Biochemist: How does a binder grip a surface crowded with carboxylates while also covering the hydrophobic side chains among them? That is the problem at this mostly helical site on the pre-rRNA-processing protein TSR2 from Nematocida.

The target is: MLGVDASSKLFFTAIMGWEPITDMIEEGLAPEEIDVISASISDTLSEFGRINKTDSIVLDLEDFLHSVFEEYGVSVSDELLSELVELVMKIHNTKNKNRE

The starting minibinder, whose residues the edits change, is: MSEFDLNEAEFREAVAAFESLERQLFLLAAVIGRTKEKIRDLERTGGDPAERDRLVGFHARLTAQHRRVFETKEAVELRIMAYLAREAARRRN

This is the structural model for those sequences.
């Protein structure tokens, strides 16, 4: 499952509600790039059930997002990345409430 | 009609999906490269072995993800090609 549909849309919404995104958009981050990031998150998480804060995938997701934003020329603080990861995990865990 | 047969609206969606998958592959390749560089830096500086091991596992997952996205793109491409062949009204046995 690619997560191109409902999951990806929810992750897009999370990114759009994340405080730093407004500045990034003003500096040239296009909506289609946010779509791509959202789809990549969905695909990354598609193999996992509920995720605990202590799971290594949390650090992997932080590294993933850090590298993604660096590719777009944006340096994001660890604290801001953790905020985005918390939003993403909340969505993912809500969707996987009854799976595991 | 087979599962590869697209109508015109589905064709347009498939083309958009193909382009998105190509951008995803580019992004994944970049992240894979940066992850490899982080691993090399830890090895050079004698950094935390637990962090190095985590990044090695992460690199393996990224590589598998890249393969999955590539295979999905190939499947979408075949459906696009089948549609175009039908529209050209050409037939090959």
């Amino acid at each position: 499952m690619l997560g191109v549909d409902a999951s990806s849309k929810l992750f897009f919404t999370a990114i759009m509600g994340w405080e730093p995104i407004t500045d990034m958009i003003e500096e040239g981050l296009a909506p289609e790039e946010i779509d791509v990031i959202s789809a990549s998150i969905s695909d990354t998480l598609s193999e996992f059930g509920r995720i605990n804060k202590t799971d290594s995938i949390v650090l992997d997701l932080e590294d993933f997002l850090h590298s993604v934003f660096e590719e777009y020329g944006v340096s994001v603080s660890d604290e801001l990345l953790s905020e985005l990861v918390e939003l993403v995990m909340k969505i993912h865990n809500t969707k996987n409430k009854n799976r595991e | 009609m087979s599962e590869f047969d697209l109508n015109e609206a589905e064709f347009r969606e498939a083309v958009a999906a193909f382009e998105s998958l190509e951008r995803q592959l580019f992004l994944l390749a970049a992240v894979i490269g940066r992850t490899k560089e982080k691993i090399r830096d830890l090895e050079r500086t004698g950094g935390d072995p637990a962090e190095r091991d985590r990044l090695v596992g992460f690199h393996a997952r990224l590589t598998a993800q890249h393969r999955r996205v590539f295979e999905t793109k190939e499947a979408v491409e075949l459906r696009i090609m089948a549609y175009l062949a039908r529209e050209a009204a050409r037939r090959r046995n």

Structural biologist: Every structure and outcome here is a model's prediction, with nothing measured at the bench. Two binder helices lie across the site, offering arginines to the acids and nonpolar side chains to target Val36, Phe64 and Val68.

Biochemist: What comes of arginine in place of each of Gln24, Leu27 and Gln65?

Structural biologist: Computed binding goes down sharply. Originally, Gln24 touches target Val36, Leu27 rests on target Val68 and Glu71, and Gln65 hydrogen-bonds to target Ser40, Asp43 and Thr44. The variant cannot be placed reliably, so extra positive charge alone seems insufficient.

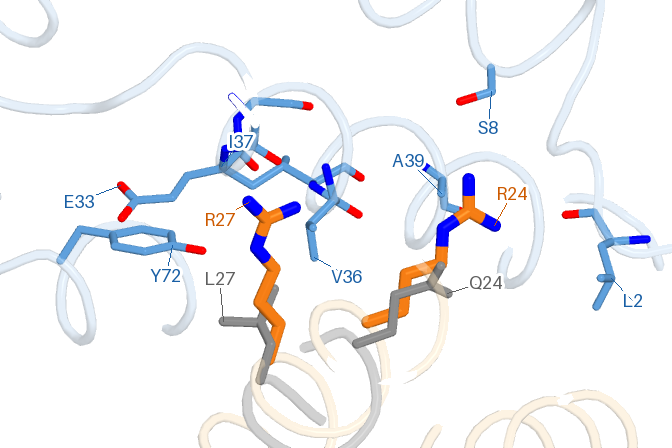
Arginine in place of binder Gln24 and Leu27 is overlaid on the earlier pose, with old side chains gray, new ones orange and target residues, including Val36 and Tyr72, blue. Here and below, any dashes link polar atoms that lie close in one sampled model; a bond that most other predictions lack is treated as absent in the text.

Biochemist: And proline in place of Met1, with aspartate in place of Phe26?

Structural biologist: That sends computed binding far down, leaving no dependable pose. Met1 has no steady contact and Phe26 only grazes target Glu71, which an aspartate might repel.

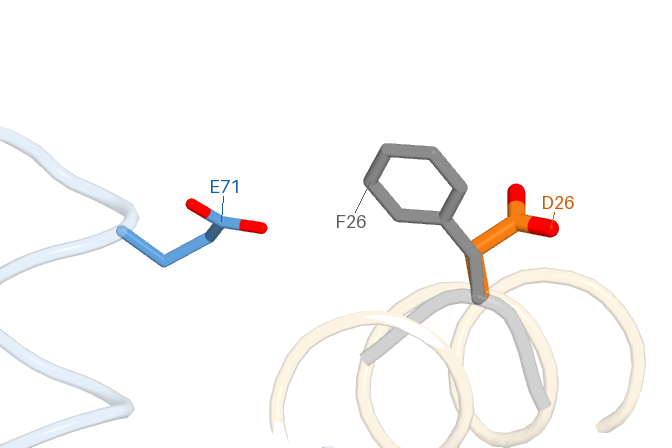
Aspartate in place of binder Phe26 appears beside target Glu71.

Biochemist: What about histidine in place of Ser20 and arginine in place of Gln24?

Structural biologist: Computed binding goes up greatly, making this the working design. On the first helix, His20 lies against target Asp35 and Val36, where serine only brushes the valine. Arg24 keeps target Val36, adds Ala39 and forms a salt bridge with Asp43, although binder Gln65 loses some hydrogen bonds. Arginine's long chain and charged tip plausibly suit this mixed patch, but either edit could supply the gain.

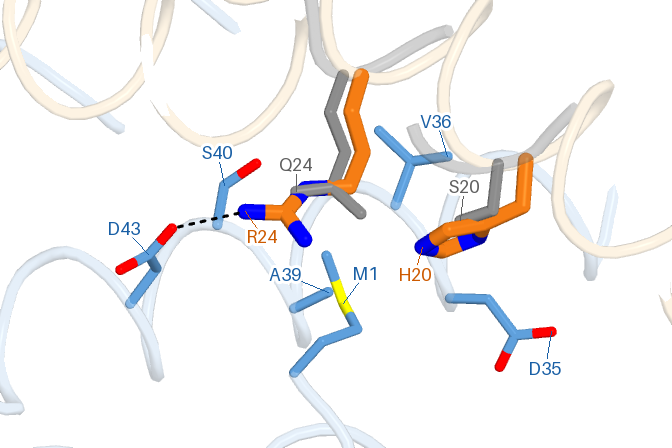
Histidine in place of binder Ser20 and arginine in place of Gln24 face target Asp35, Val36, Ala39 and Asp43.

Biochemist: Next, glutamate in place of Arg23, and lysine in place of Arg54 and Arg68?

Structural biologist: Computed binding drops steeply. Arg23 touches target Glu32, Arg54 pairs with target Asp60 and Asp63, and Arg68 with target Asp43 and Glu47. The pose changes and no replacement holds a contact. Lysine preserves charge, but the accompanying charge reversal prevents judging it separately.

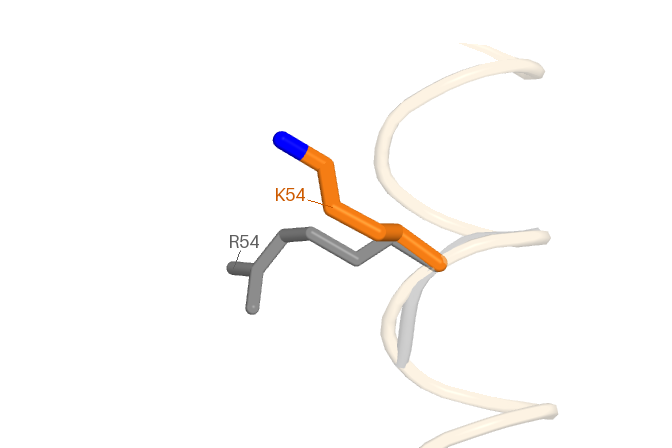
Lysine in place of binder Arg54 is shown close up.

Biochemist: How about threonine in place of Arg54, asparagine in place of Phe58 and alanine in place of Arg61?

Structural biologist: Down goes computed binding, by a lot. These second-helix residues all meet target Asp60, and Phe58 also covers target Phe64. The binder shifts, probably because salt bridges and nonpolar cover vanish together.

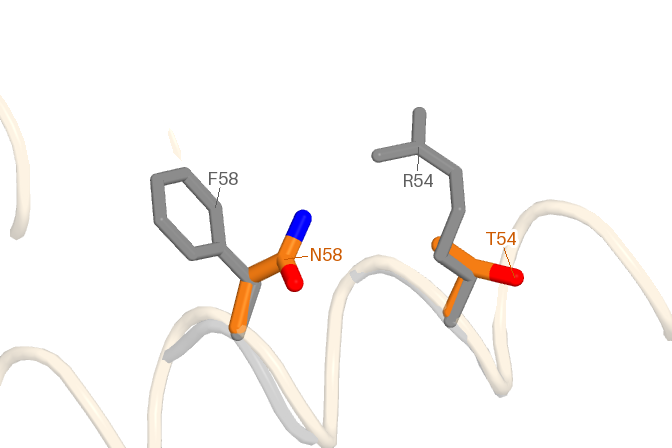
The view shows threonine in place of binder Arg54 and asparagine in place of Phe58.

Biochemist: Phenylalanine in place of Arg24, with methionine in place of Leu27?

Structural biologist: Computed binding falls a long way, and the placement is uncertain. Phenylalanine cannot form the salt bridge to target Asp43, and methionine may fit less well than leucine among target Val36, Val68 and Tyr72.

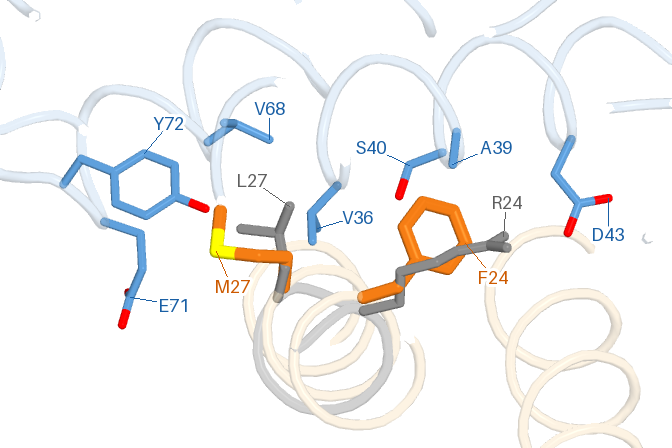
Phenylalanine in place of binder Arg24 and methionine in place of Leu27 are overlaid near target Val36, Asp43, Val68 and Tyr72.

Biochemist: What follows from phenylalanine in place of Leu21 and Leu27, plus glutamate in place of Val31?

Structural biologist: A large fall in computed binding. Leu21 has no steady partner, but the contacts of Leu27, and of Val31 with target Phe64 and Ser67, disappear in a different pose. Added bulk or a charge beside that ring could be responsible.

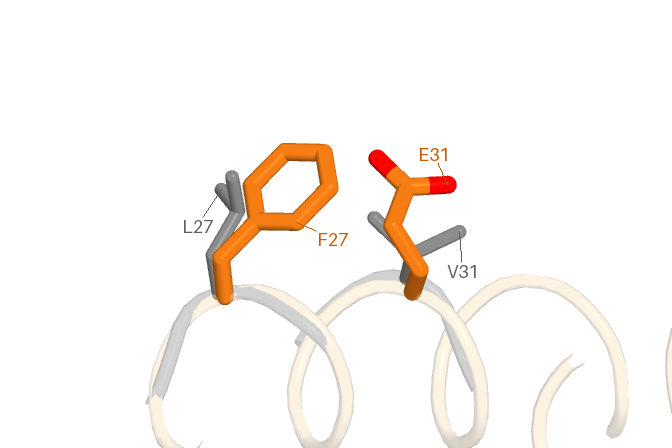
Phenylalanine in place of binder Leu27 appears with glutamate in place of Val31.

Biochemist: And proline in place of Phe58, with isoleucine in place of Thr72?

Structural biologist: Computed binding goes far down, with no trustworthy pose. Thr72 makes no lasting contact. Proline removes the ring lying against target Asp60 and Phe64, and probably distorts the second helix.

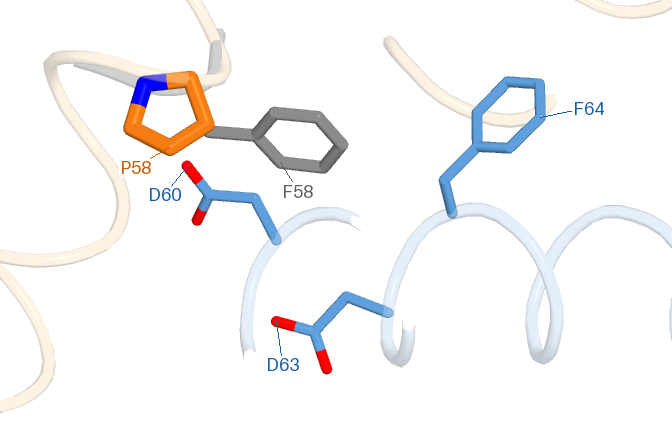
Proline in place of binder Phe58 is overlaid near target Asp60, Asp63 and Phe64.

Biochemist: Suppose phenylalanine in place of Arg24 comes with lysine in place of Phe26?

Structural biologist: This step lowers computed binding heavily and leaves the pose unresolved. Phe26 only skims target Glu71, so losing arginine's pairing with target Asp43 is the more obvious suspect, though unproven.

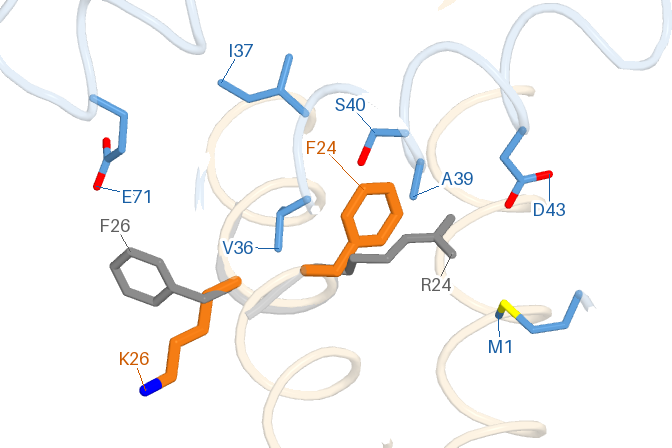
Phenylalanine in place of binder Arg24 and lysine in place of Phe26 are overlaid near target Val36, Asp43 and Glu71.

Biochemist: What of glutamine in place of Arg34 and phenylalanine in place of Gln65?

Structural biologist: Computed binding goes down markedly. Gln34 hydrogen-bonds to target Ser67 but gives up salt bridges to Glu70 and Glu71. Phe65 still touches target Asp43 but loses the hydrogen bond to Thr44, and binder Arg68 no longer pairs with target Asp43. The new hydrogen bonding apparently cannot compensate.

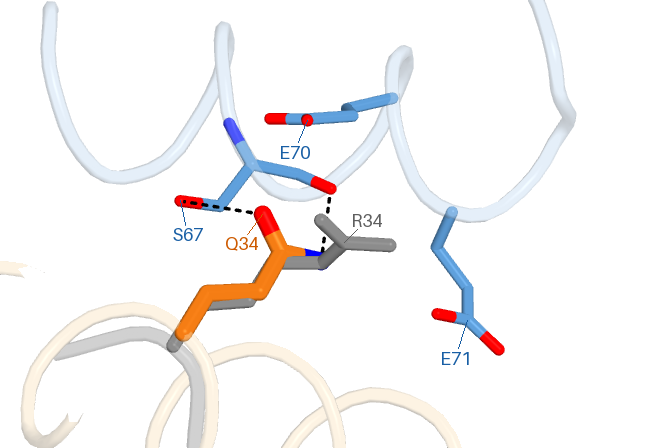
Glutamine in place of binder Arg34 sits by target Ser67, Glu70 and Glu71.

Biochemist: Glycine in place of Leu27 and tyrosine in place of Val31?

Structural biologist: Computed binding sinks substantially. The binder repositions, and these positions leave target Val68 and Phe64. Glycine strips away nonpolar surface and may loosen the helix, while tyrosine may be too large.

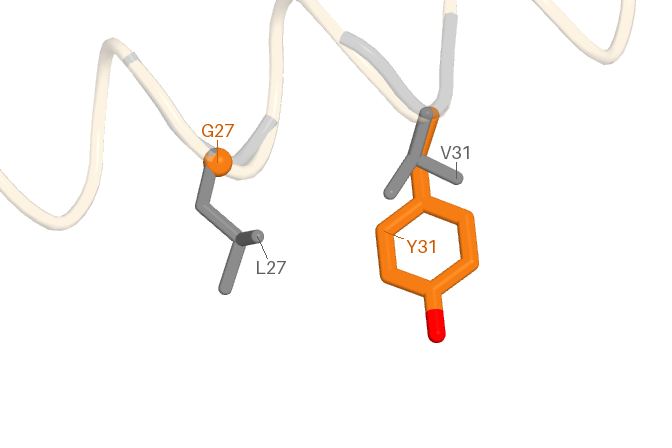
Glycine in place of binder Leu27 is drawn with tyrosine in place of Val31.

Biochemist: How do leucine in place of Arg24 and threonine in place of Val31 fare?

Structural biologist: They take computed binding far down, and no reliable pose emerges. Leucine offers target Asp43 no charge, and threonine's hydroxyl may be unwelcome beside target Phe64.

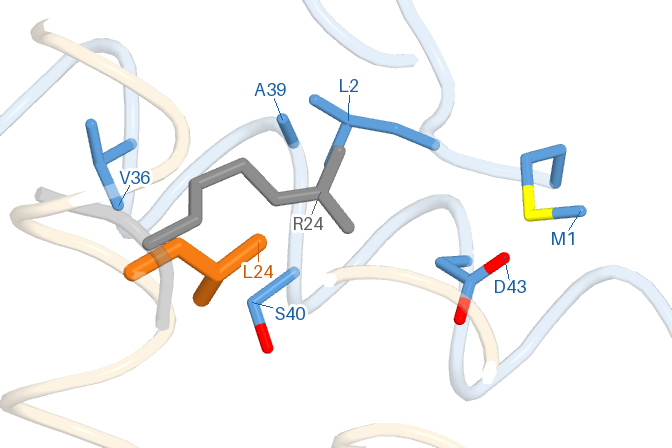
Leucine in place of binder Arg24 appears with target Val36, Ala39 and Asp43.

Biochemist: And valine in place of Arg54, with leucine in place of Phe58?

Structural biologist: Computed binding declines sharply, with the placement in doubt. Valine cannot pair with target Asp60 and Asp63, which may matter more than shrinking the side chain against target Phe64.

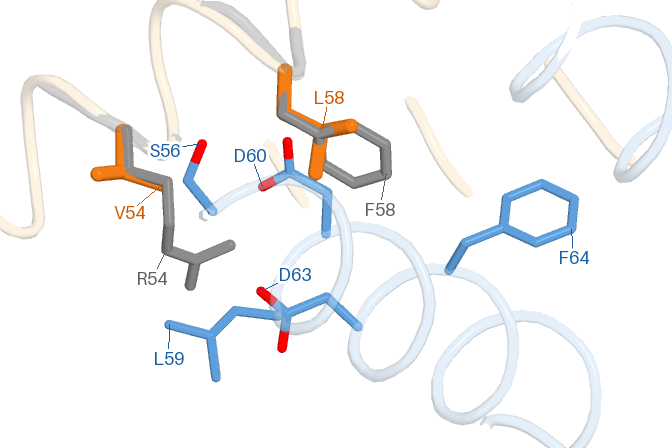
Valine in place of binder Arg54 and leucine in place of Phe58 are overlaid near target Asp60, Asp63 and Phe64.

Biochemist: What about methionine in place of Phe58 and alanine in place of Arg92?

Structural biologist: Computed binding goes up, and both edits join the working design. Met58 retains target Asp60 and Phe64 and also reaches Asp63, while binder Arg23 gains a salt bridge to target Glu33. Flexible methionine may fit better, though position 92, without steady contact either way, could contribute.

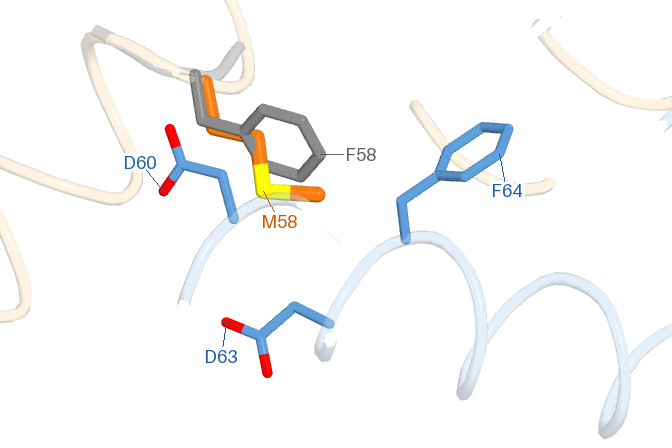
Methionine in place of binder Phe58 faces target Asp60, Asp63 and Phe64.

Biochemist: Valine in place of Arg23 and isoleucine in place of Met58?

Structural biologist: Computed binding goes down steeply, without a convincing pose. Valine forfeits the pairing with target Glu33, and branched isoleucine may not follow methionine's path across target Asp63 and Phe64.

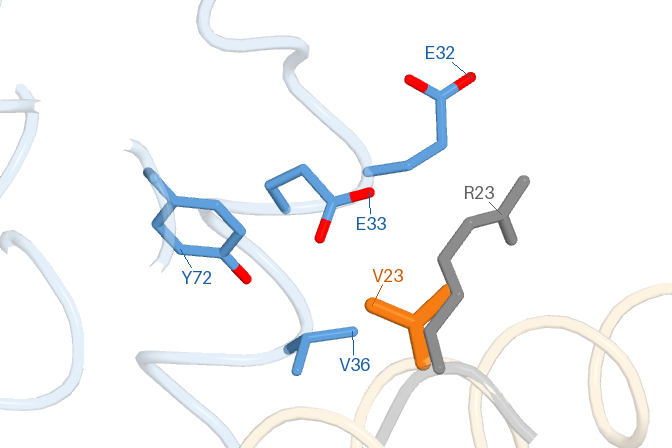
Valine in place of binder Arg23 is overlaid near target Glu32, Glu33 and Val36.

Biochemist: And glutamate in place of Ala16, leucine in place of Ala17 and alanine in place of Val31?

Structural biologist: Up goes computed binding, and all are kept. Neither Glu16 nor Leu17 holds a contact, whereas Ala17 touches target Leu2. Ala31 stays on target Phe64 but releases Ser67, which now hydrogen-bonds to binder Arg34. The smaller side chain may make room, though this step does not isolate it.

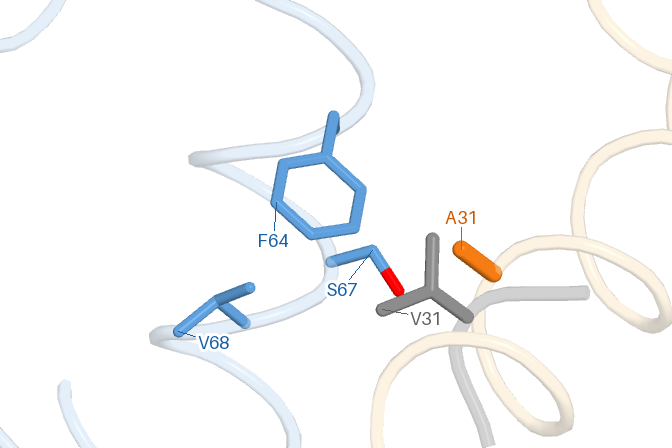
Alanine in place of binder Val31 lies near target Phe64, Ser67 and Val68.

Biochemist: Which design comes out best overall?

Structural biologist: This one, with computed binding far above the start. It carries Glu16, Leu17, His20, Arg24, Ala31, Met58 and Ala92.

Its sequence is: MSEFDLNEAEFREAVELFEHLERRLFLLAAAIGRTKEKIRDLERTGGDPAERDRLVGMHARLTAQHRRVFETKEAVELRIMAYLAREAARRAN

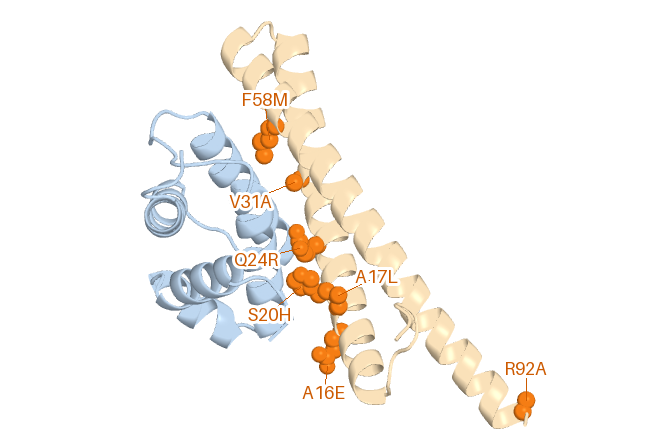
The whole complex shows the target pale blue, the binder pale orange and the changed side chains as orange spheres.

Biochemist: So what does this target want?

Structural biologist: The predictions favor arginines around a nonpolar center. Binder Arg23 pairs with target Glu33, binder Arg24 and Arg68 with target Asp43, binder Arg34 with target Glu71, and binder Arg54 and Arg61 with target Asp60. Between them, they favor leucine at binder position 27, a small nonpolar residue at 31 and methionine at 58, covering target Val68 and Phe64. Binder His20 covers target Val36, and binder Gln65 supplies hydrogen bonds. Although grouped edits blur individual effects, the predictions argue against removing those arginines, putting charged or bulky residues at 27 and 31, or introducing proline or glycine into the contacting helices.